# Antibody substitutions against a PilZ domain-containing protein

The target is a PilZ domain-containing protein from Rhizobiaceae, whose residues appear without a prefix: MEQPDRRRQPRLRALKAGRAILPGGHSTFDCMIRNLSPLGAKVSFESTADIPPQFRLRLEDGTTHDCAVKWRSPREIGVEFLDALAS

The starting antibody Fv has heavy (H:) and light (L:) chains, each numbered sequentially: VH: QVQLVQSGAEVKKPGSSVKVSCKASGGSLSYLTISWVRQAPGQGLEWMGRISFVFDTTNYAQKFQGRVTITADKSTSTAYMELSSLRSEDTAVYYCARHDYGKSYSPNPLAYWGQGTLVTVSS VL: DIQMTQSPSSVSASVGDRVTITCRASQGIRNYLAWYQQTPGKAPKLLIYAASNLQSGVPSRFSGSGSGTDFTLTISSLQPEDFATYYCQQSYLVPYTFGPGTKVDIK

In silico complex, binder last:
């Protein structure tokens, strides 16, 4: 059994409130964000059925991310942040 | 039927620029994301960059940063790749390829490819 | 950047042979790995996505396995149309790097 390197910055495990803003701006969905990192997140919804393959994620602190869906389950979506890699 | 059609072959001189087009049709054109991949003669595949049509967000491989510009025209579902300051090493077939974000459980493969555009850089 | 390697670089095989190609990533990429087939003069064709899922229209003799850093493409019974070059590609982090390719030739 491998143990993670303690020197790595772990993903935040606490749920953070957020909002998915669908392209066109007409629809939003409340969500909870976990495993947040500079490159992506796991996002929980009441249902993922109406969440499109790309959407904007807004955090409570006002930051936003352009998201592409990497995987989807009925209540969770893993996203890549399309705008995070401009380093 | 998903299809990507690219512009025709070009012959360019060193120091000039080339702009290759890639028109997408068929399937759902919502959430279109296009990557550009090149292949020099006898060589492997090299990812250059991508663009999301939804956000106009681009990512470029570091090797091409500063020389490549990828753009999109949403009204025609067409991506463009412009490569500047051409050198003989840039002689290659340039492909566009479509990411498949439309499936719920797809980890972003390049599911559909254009026919390729040969760009020859010679004096 | 994530470096991708492939082994072998080439293999000579006969129709009916089992062919195994390996791909290794320089860091963990979970299952964010695709396999492509390319015949000369043609664009690459997606075979396998998410390490093990067969793309629609691809024959069942193709299979993929692995996760993390080590991945395998297997052709269970090689057919004449399978003589081509095979590339792996990671889609975990940009840039989405390809392996150098494995050429499968007629023995």

Every structure and binding verdict here comes from computation, not measurement.

1. What does H:R50M/H:S52K/H:S106N do to the starting design? In CDR-H2, H:R50 forms a salt bridge with E80 and touches L82, while H:S52 hydrogen-bonds to Q54; H:S106 in CDR-H3 grazes K70. The mutant ranks far lower and has no reliable binding pose. Methionine cannot pair with the charge of E80, and lysine may crowd Q54.

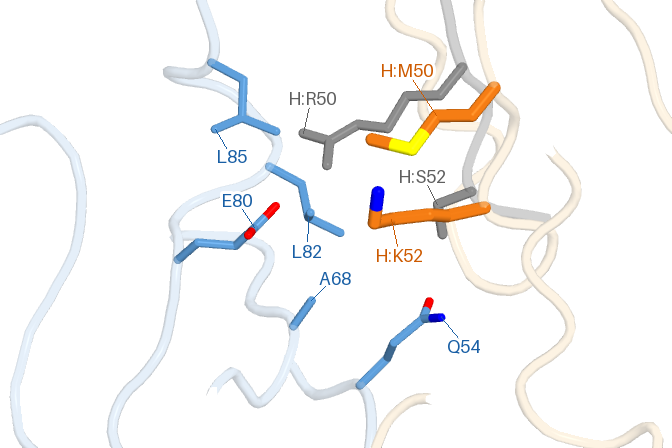
H:S52K and H:R50M near Q54, E80 and L82, with old side chains gray, new ones orange and target residues blue. Here and below, any dashes link polar atoms that lie close in one sampled model; some don't hold up in repeat predictions, and the text doesn't count them.

2. How does H:S52R/H:F55G/L:Y32F fare? H:S52 bonds to Q54, H:F55 lies across Q54, F55, R56, D66 and L82, and L:Y32 in CDR-L1 rests against K70. This combination is expected to hurt badly, and its placement is uncertain. Glycine removes a broad packing surface, while arginine may be too long for the serine's site.

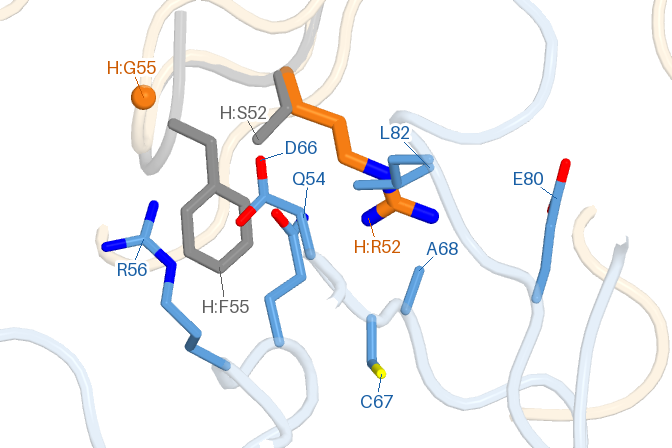
H:F55G and H:S52R overlaid on the earlier pose, near Q54, R56, D66 and L82.

3. What about H:P107Y/L:Y32F? H:P107 in CDR-H3 only brushes K70, which L:Y32 contacts. The pair is predicted to be beneficial and becomes the incumbent, the best design so far. H:Y107 finds no lasting contact, but L:F32 touches both K70 and W71, and the L:Y92 backbone gains a hydrogen bond to K70; H:T57 loses D83. A closer fit around K70 may explain the gain, which suggests that mutant 2 suffered mainly from its heavy-chain substitutions.

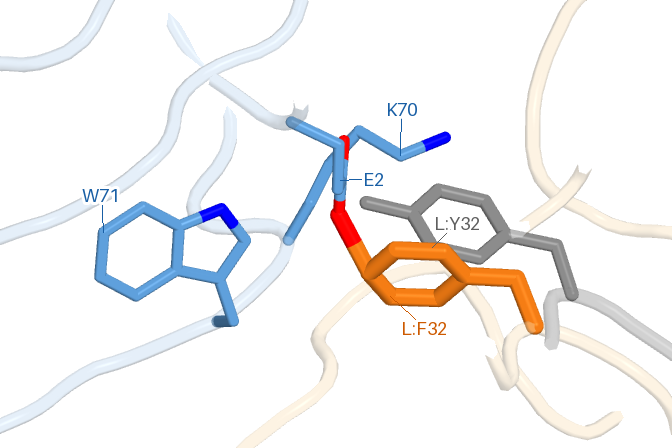
L:Y32F beside K70 and W71.

4. Where does H:S106Y/H:Y107F/L:Y96W rank? In the incumbent, H:S106 touches V69, H:Y107 has no stable partner, and L:Y96 in CDR-L3 hydrogen-bonds to E80. The mutant ranks higher and takes over, with a shifted pose. H:Y106 meets W71 and H:F107 meets K70, while H:N59 and H:Y60 gain hydrogen bonds to L85 and S87, respectively. L:W96 gives up E80, and H:F55 leaves L82. Aromatic packing along the K70–W71 strand plausibly offsets these losses.

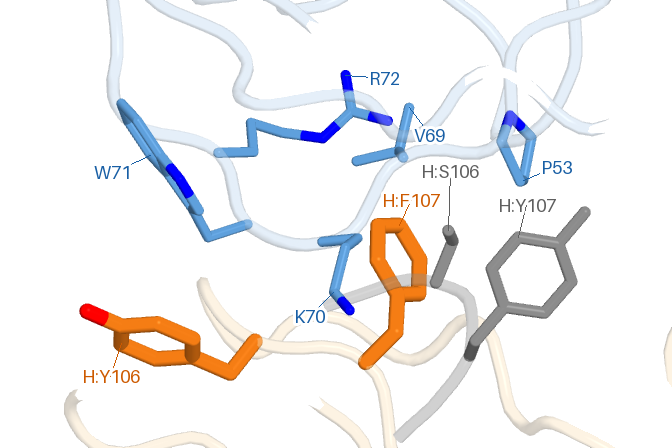
H:Y107F and H:S106Y near V69, K70 and W71, with the old binder overlaid on the new pose.

5. Does H:F55I/H:Y101I/L:F32G help or hurt? H:F55 covers Q54, F55, R56 and D66, H:Y101 in CDR-H3 leans on P53, and L:F32 contacts K70 and W71. It is expected to hurt severely, and no dependable pose emerges. Removing these rings together probably strips too much packing from separate parts of the site.

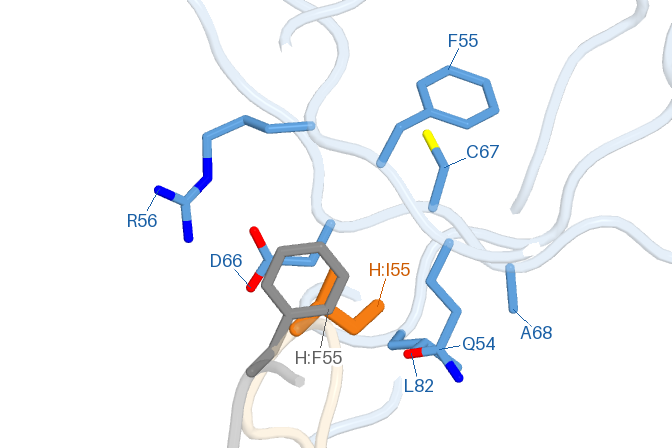
H:F55I overlaid on the earlier pose, near Q54, F55, R56 and D66.

6. What follows from H:S52D/H:V54M/L:V94T? H:S52 bonds to Q54, neighbouring H:V54 sits against P23 and Q54, and L:V94 in CDR-L3 touches L85. The set is predicted to be strongly deleterious, leaving the binding mode unresolved. A new charge and a longer side chain may disturb the fit around Q54, and threonine is a more polar partner for L85.

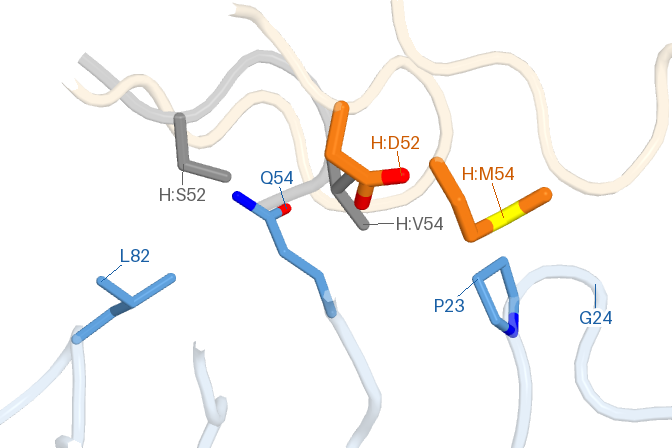
H:V54M and H:S52D near P23, Q54 and L82.

7. How does H:F55W/H:T58A compare? H:F55 spans Q54, F55, R56 and D66, and H:T58 shares a backbone hydrogen bond with S87. It ranks far below the incumbent. H:W55 trades Q54 for P23, and both H:A58 and H:Y60 lose their hold on S87. The larger ring may displace CDR-H2, though the alanine could also be responsible.

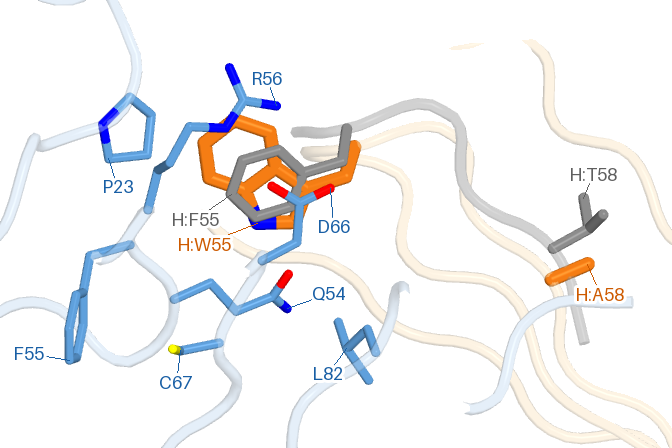
H:F55W and H:T58A with P23, Q54, R56 and D66.

8. What is the effect of H:S52R/H:T57S? H:S52 bonds to Q54, and H:T57, also in CDR-H2, contacts L82 and A86. A large loss is predicted, with no trustworthy pose. Serine removes only a methyl group, so the bulky, charged arginine is the likelier cause, echoing mutant 2.

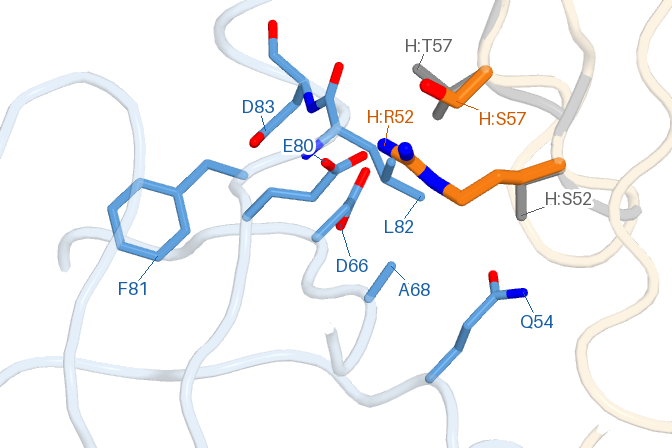
H:S52R and H:T57S overlaid on the earlier pose, near Q54, L82 and D83.

9. And H:S52T/H:Y101F/L:Y92E? H:S52 bonds to Q54, H:Y101 rests on P53, and L:Y92 in CDR-L3 now only skims K70. These substitutions are expected to help, giving a new incumbent. H:T52 exchanges the hydrogen bond for packing against Q54 and L82, H:F101 keeps P53, and H:F55 regains L82. L:E92 forms a salt bridge and a backbone hydrogen bond with K70. The charge pairing and snugger packing may outweigh the lost bonds from L:S91 to K70 and H:Q65 to S87, as well as the approach of positive L:R30 to K70.

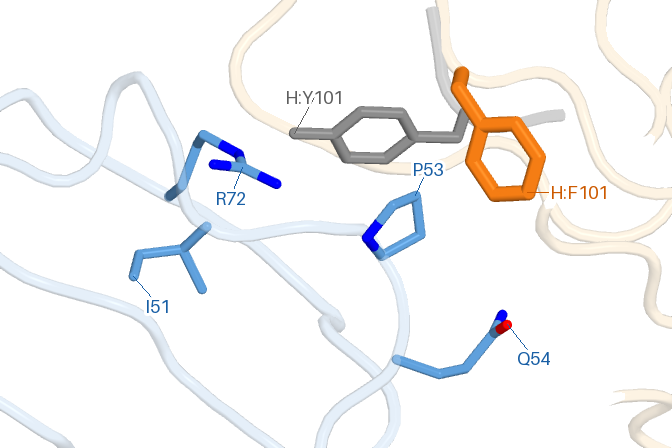
H:Y101F near P53, Q54 and R72.

10. What happens with H:R50H/L:R30V? H:R50 pairs with E80, whereas L:R30 in CDR-L1 sits near the like-charged K70. The mutant ranks much lower and cannot be placed reliably. Histidine is shorter than arginine and mostly uncharged, so losing the salt bridge probably costs more than any relief of repulsion gains.

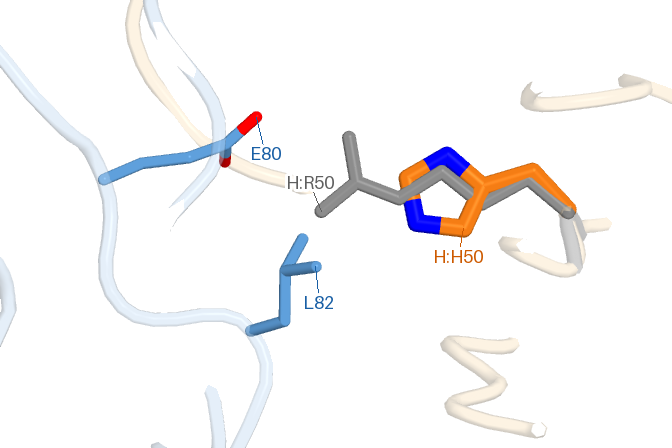
H:R50H overlaid on the earlier pose, near E80 and L82.

11. How does H:F55Y/L:E92D perform? H:F55 fills its patch from Q54 to L82, and L:E92 holds K70 by charge and backbone. Though chemically conservative, the pair is predicted to be highly deleterious. H:Y55 bonds to the R56 backbone but loses L82, and L:D92 scarcely reaches K70. H:V54 also loses Q54 and H:Y105 loses R72, despite some new contacts elsewhere. Aspartate may be too short, and the added hydroxyl may reposition the ring.

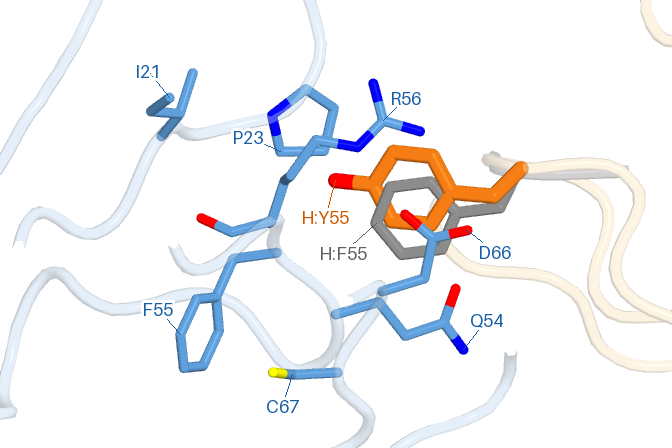
H:F55Y with Q54, F55, R56 and D66.

12. What comes of H:T33I/H:R50S/H:T52R? H:T33 in CDR-H1 hydrogen-bonds to Q54, H:R50 pairs with E80, and H:T52 nestles against Q54 and L82. This mutant is expected to hurt greatly, and no convincing complex forms in the model. Isoleucine and serine cannot reproduce the lost polar pairings, and the new arginine apparently cannot stand in for H:R50.

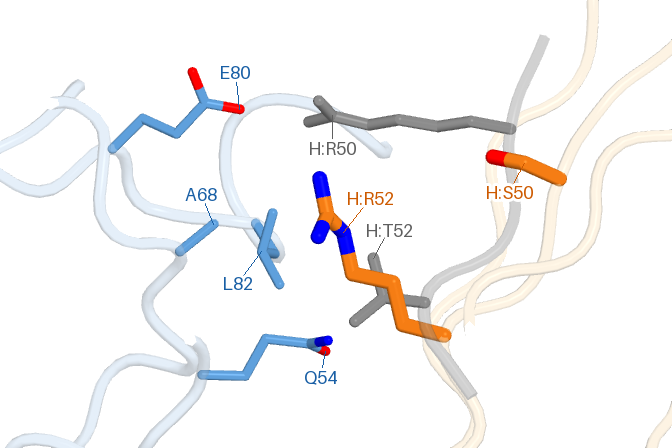
H:T52R and H:R50S near Q54, E80 and L82.

13. Is H:N59P/H:F101N/H:F107L a gain or a loss? H:N59 at the end of CDR-H2 bonds to the L82 backbone, H:F101 touches P53, and H:F107 shares a backbone hydrogen bond with K70. It ranks lower. H:P59 contacts L85 and A86 instead, while H:N101 and H:L107 keep their predecessors' partners. Proline's inability to donate a hydrogen bond is a plausible cause, although the smaller CDR-H3 side chains may contribute.

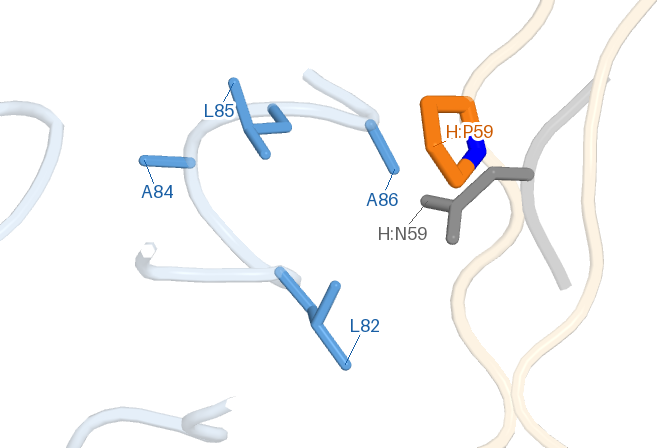
H:N59P near L82, L85 and A86.

14. Where does H:F55I/H:Y105N/L:P95K land? H:F55 covers its usual patch; H:Y105 in CDR-H3 bonds backbone to backbone with R72 and lies along R72, S73 and P74; L:P95 in CDR-L3 has no persistent contact. The prediction is deleterious. H:I55 retains only D66 and L82, H:N105 keeps only the backbone bond, and L:K95 finds no partner. Lost ring packing likely outweighs the restored bond from L:S91 to K70.

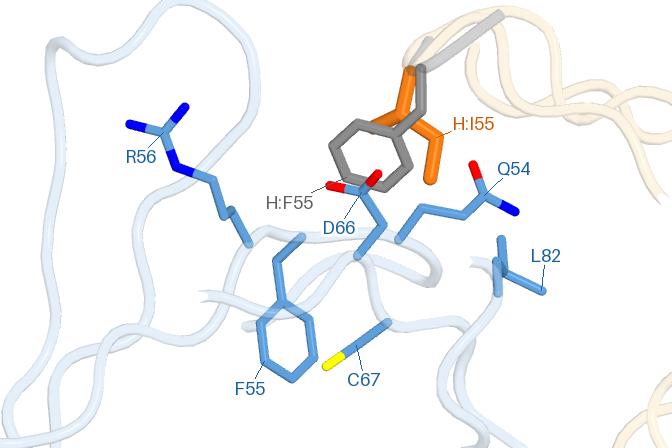
H:F55I with Q54, R56, D66 and L82.

15. What does H:R50Q/L:S91N/L:L93M bring? H:R50 pairs with E80, while in CDR-L3 L:S91 grazes K70 and L:L93 grazes L39. The set is expected to hurt. H:Q50 merely brushes L82, L:N91 gains a backbone hydrogen bond to K70, and L:M93 makes no steady contact. The new bond seems a poor exchange for the salt bridge.

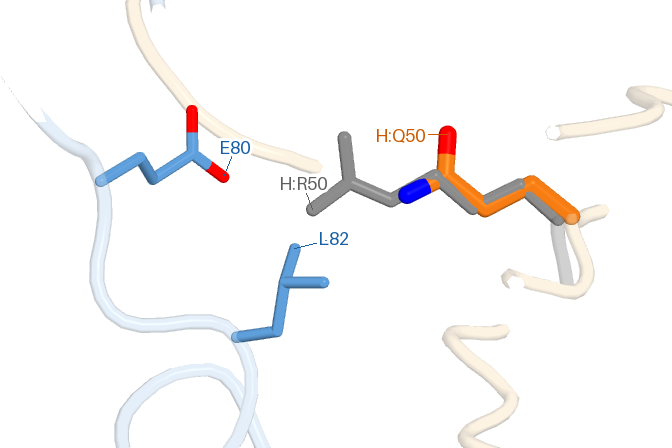
H:R50Q near E80 and L82.

16. How does H:Y31H/H:F107Y/L:E92K rank? H:Y31 in CDR-H1 contacts P23, P52, P53 and Q54, with a backbone hydrogen bond to Q54. H:F107 and L:E92 both engage K70. The mutant ranks far lower, without a credible pose. Lysine probably repels K70, and histidine offers the prolines less surface. H:Y107 appeared in an earlier incumbent, making it a weaker suspect.

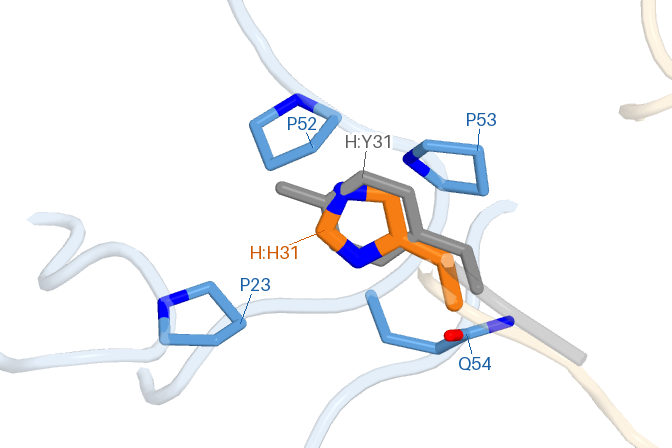
H:Y31H overlaid on the earlier pose, near P23, P52, P53 and Q54.

17. What is predicted for H:F55I/L:E92Y? H:F55 contacts Q54, F55, R56, D66 and L82, and L:E92 forms the salt bridge with K70. The pair is predicted to be severely deleterious, and its pose is uncertain. Earlier incumbents tolerated L:Y92, so the damage may come from losing the phenylalanine ring and the charge pair together.

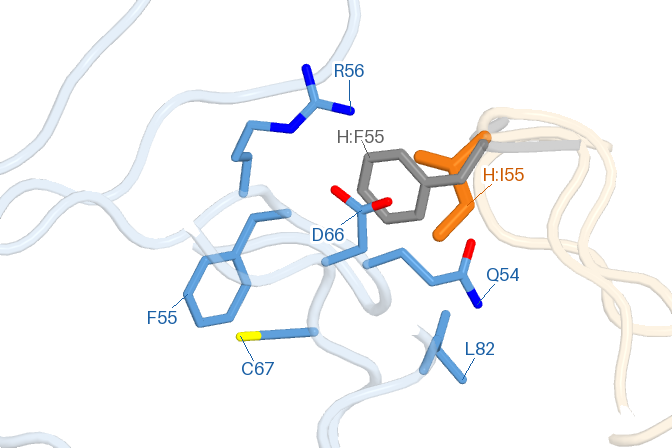
H:F55I overlaid on the earlier pose, near Q54, R56, D66 and L82.

The best design overall is mutant 9, which ranks far higher than the start and has a confidently predicted interface. It carries H:S52T/H:Y101F/H:S106Y/H:P107F/L:Y32F/L:Y92E/L:Y96W.

Its sequence is: VH: QVQLVQSGAEVKKPGSSVKVSCKASGGSLSYLTISWVRQAPGQGLEWMGRITFVFDTTNYAQKFQGRVTITADKSTSTAYMELSSLRSEDTAVYYCARHDFGKSYYFNPLAYWGQGTLVTVSS VL: DIQMTQSPSSVSASVGDRVTITCRASQGIRNFLAWYQQTPGKAPKLLIYAASNLQSGVPSRFSGSGSGTDFTLTISSLQPEDFATYYCQQSELVPWTFGPGTKVDIK

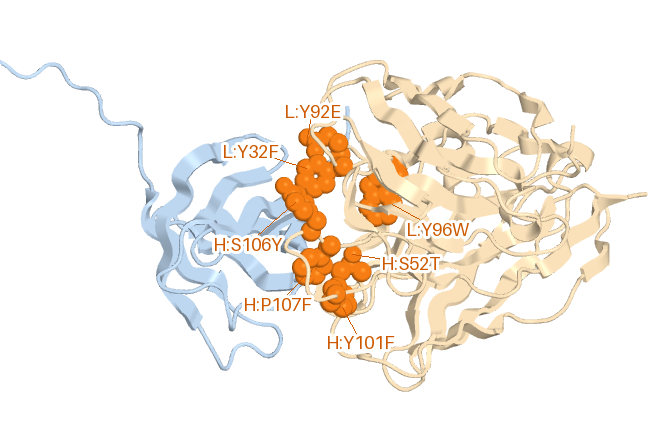
The final complex, with the target pale blue, the binder pale orange and side chains that differ from the start as orange spheres.

What does this target want from a binder? Every mutant combines substitutions, so single-position preferences are inferences. Around Q54, the predictions favor an aromatic H:Y31 against the nearby prolines, a hydrogen-bonding H:T33, compact H:T52 and H:V54, and phenylalanine at H:55. They favor opposite charges of sufficient reach, H:R50 for E80 and L:E92 for K70, along with H:N59 to bond to the L82 backbone. Rings suit P53 and the stretch from K70 to P74, supplied by H:F101, H:Y105, H:Y106 and L:F32, with H:Y105 and H:F107 also pairing through their backbones. The predictions argue against replacing H:R50, putting a charge at H:52, shrinking or enlarging H:F55, stripping away the interface rings, and shortening or reversing the charged side chain at L:92.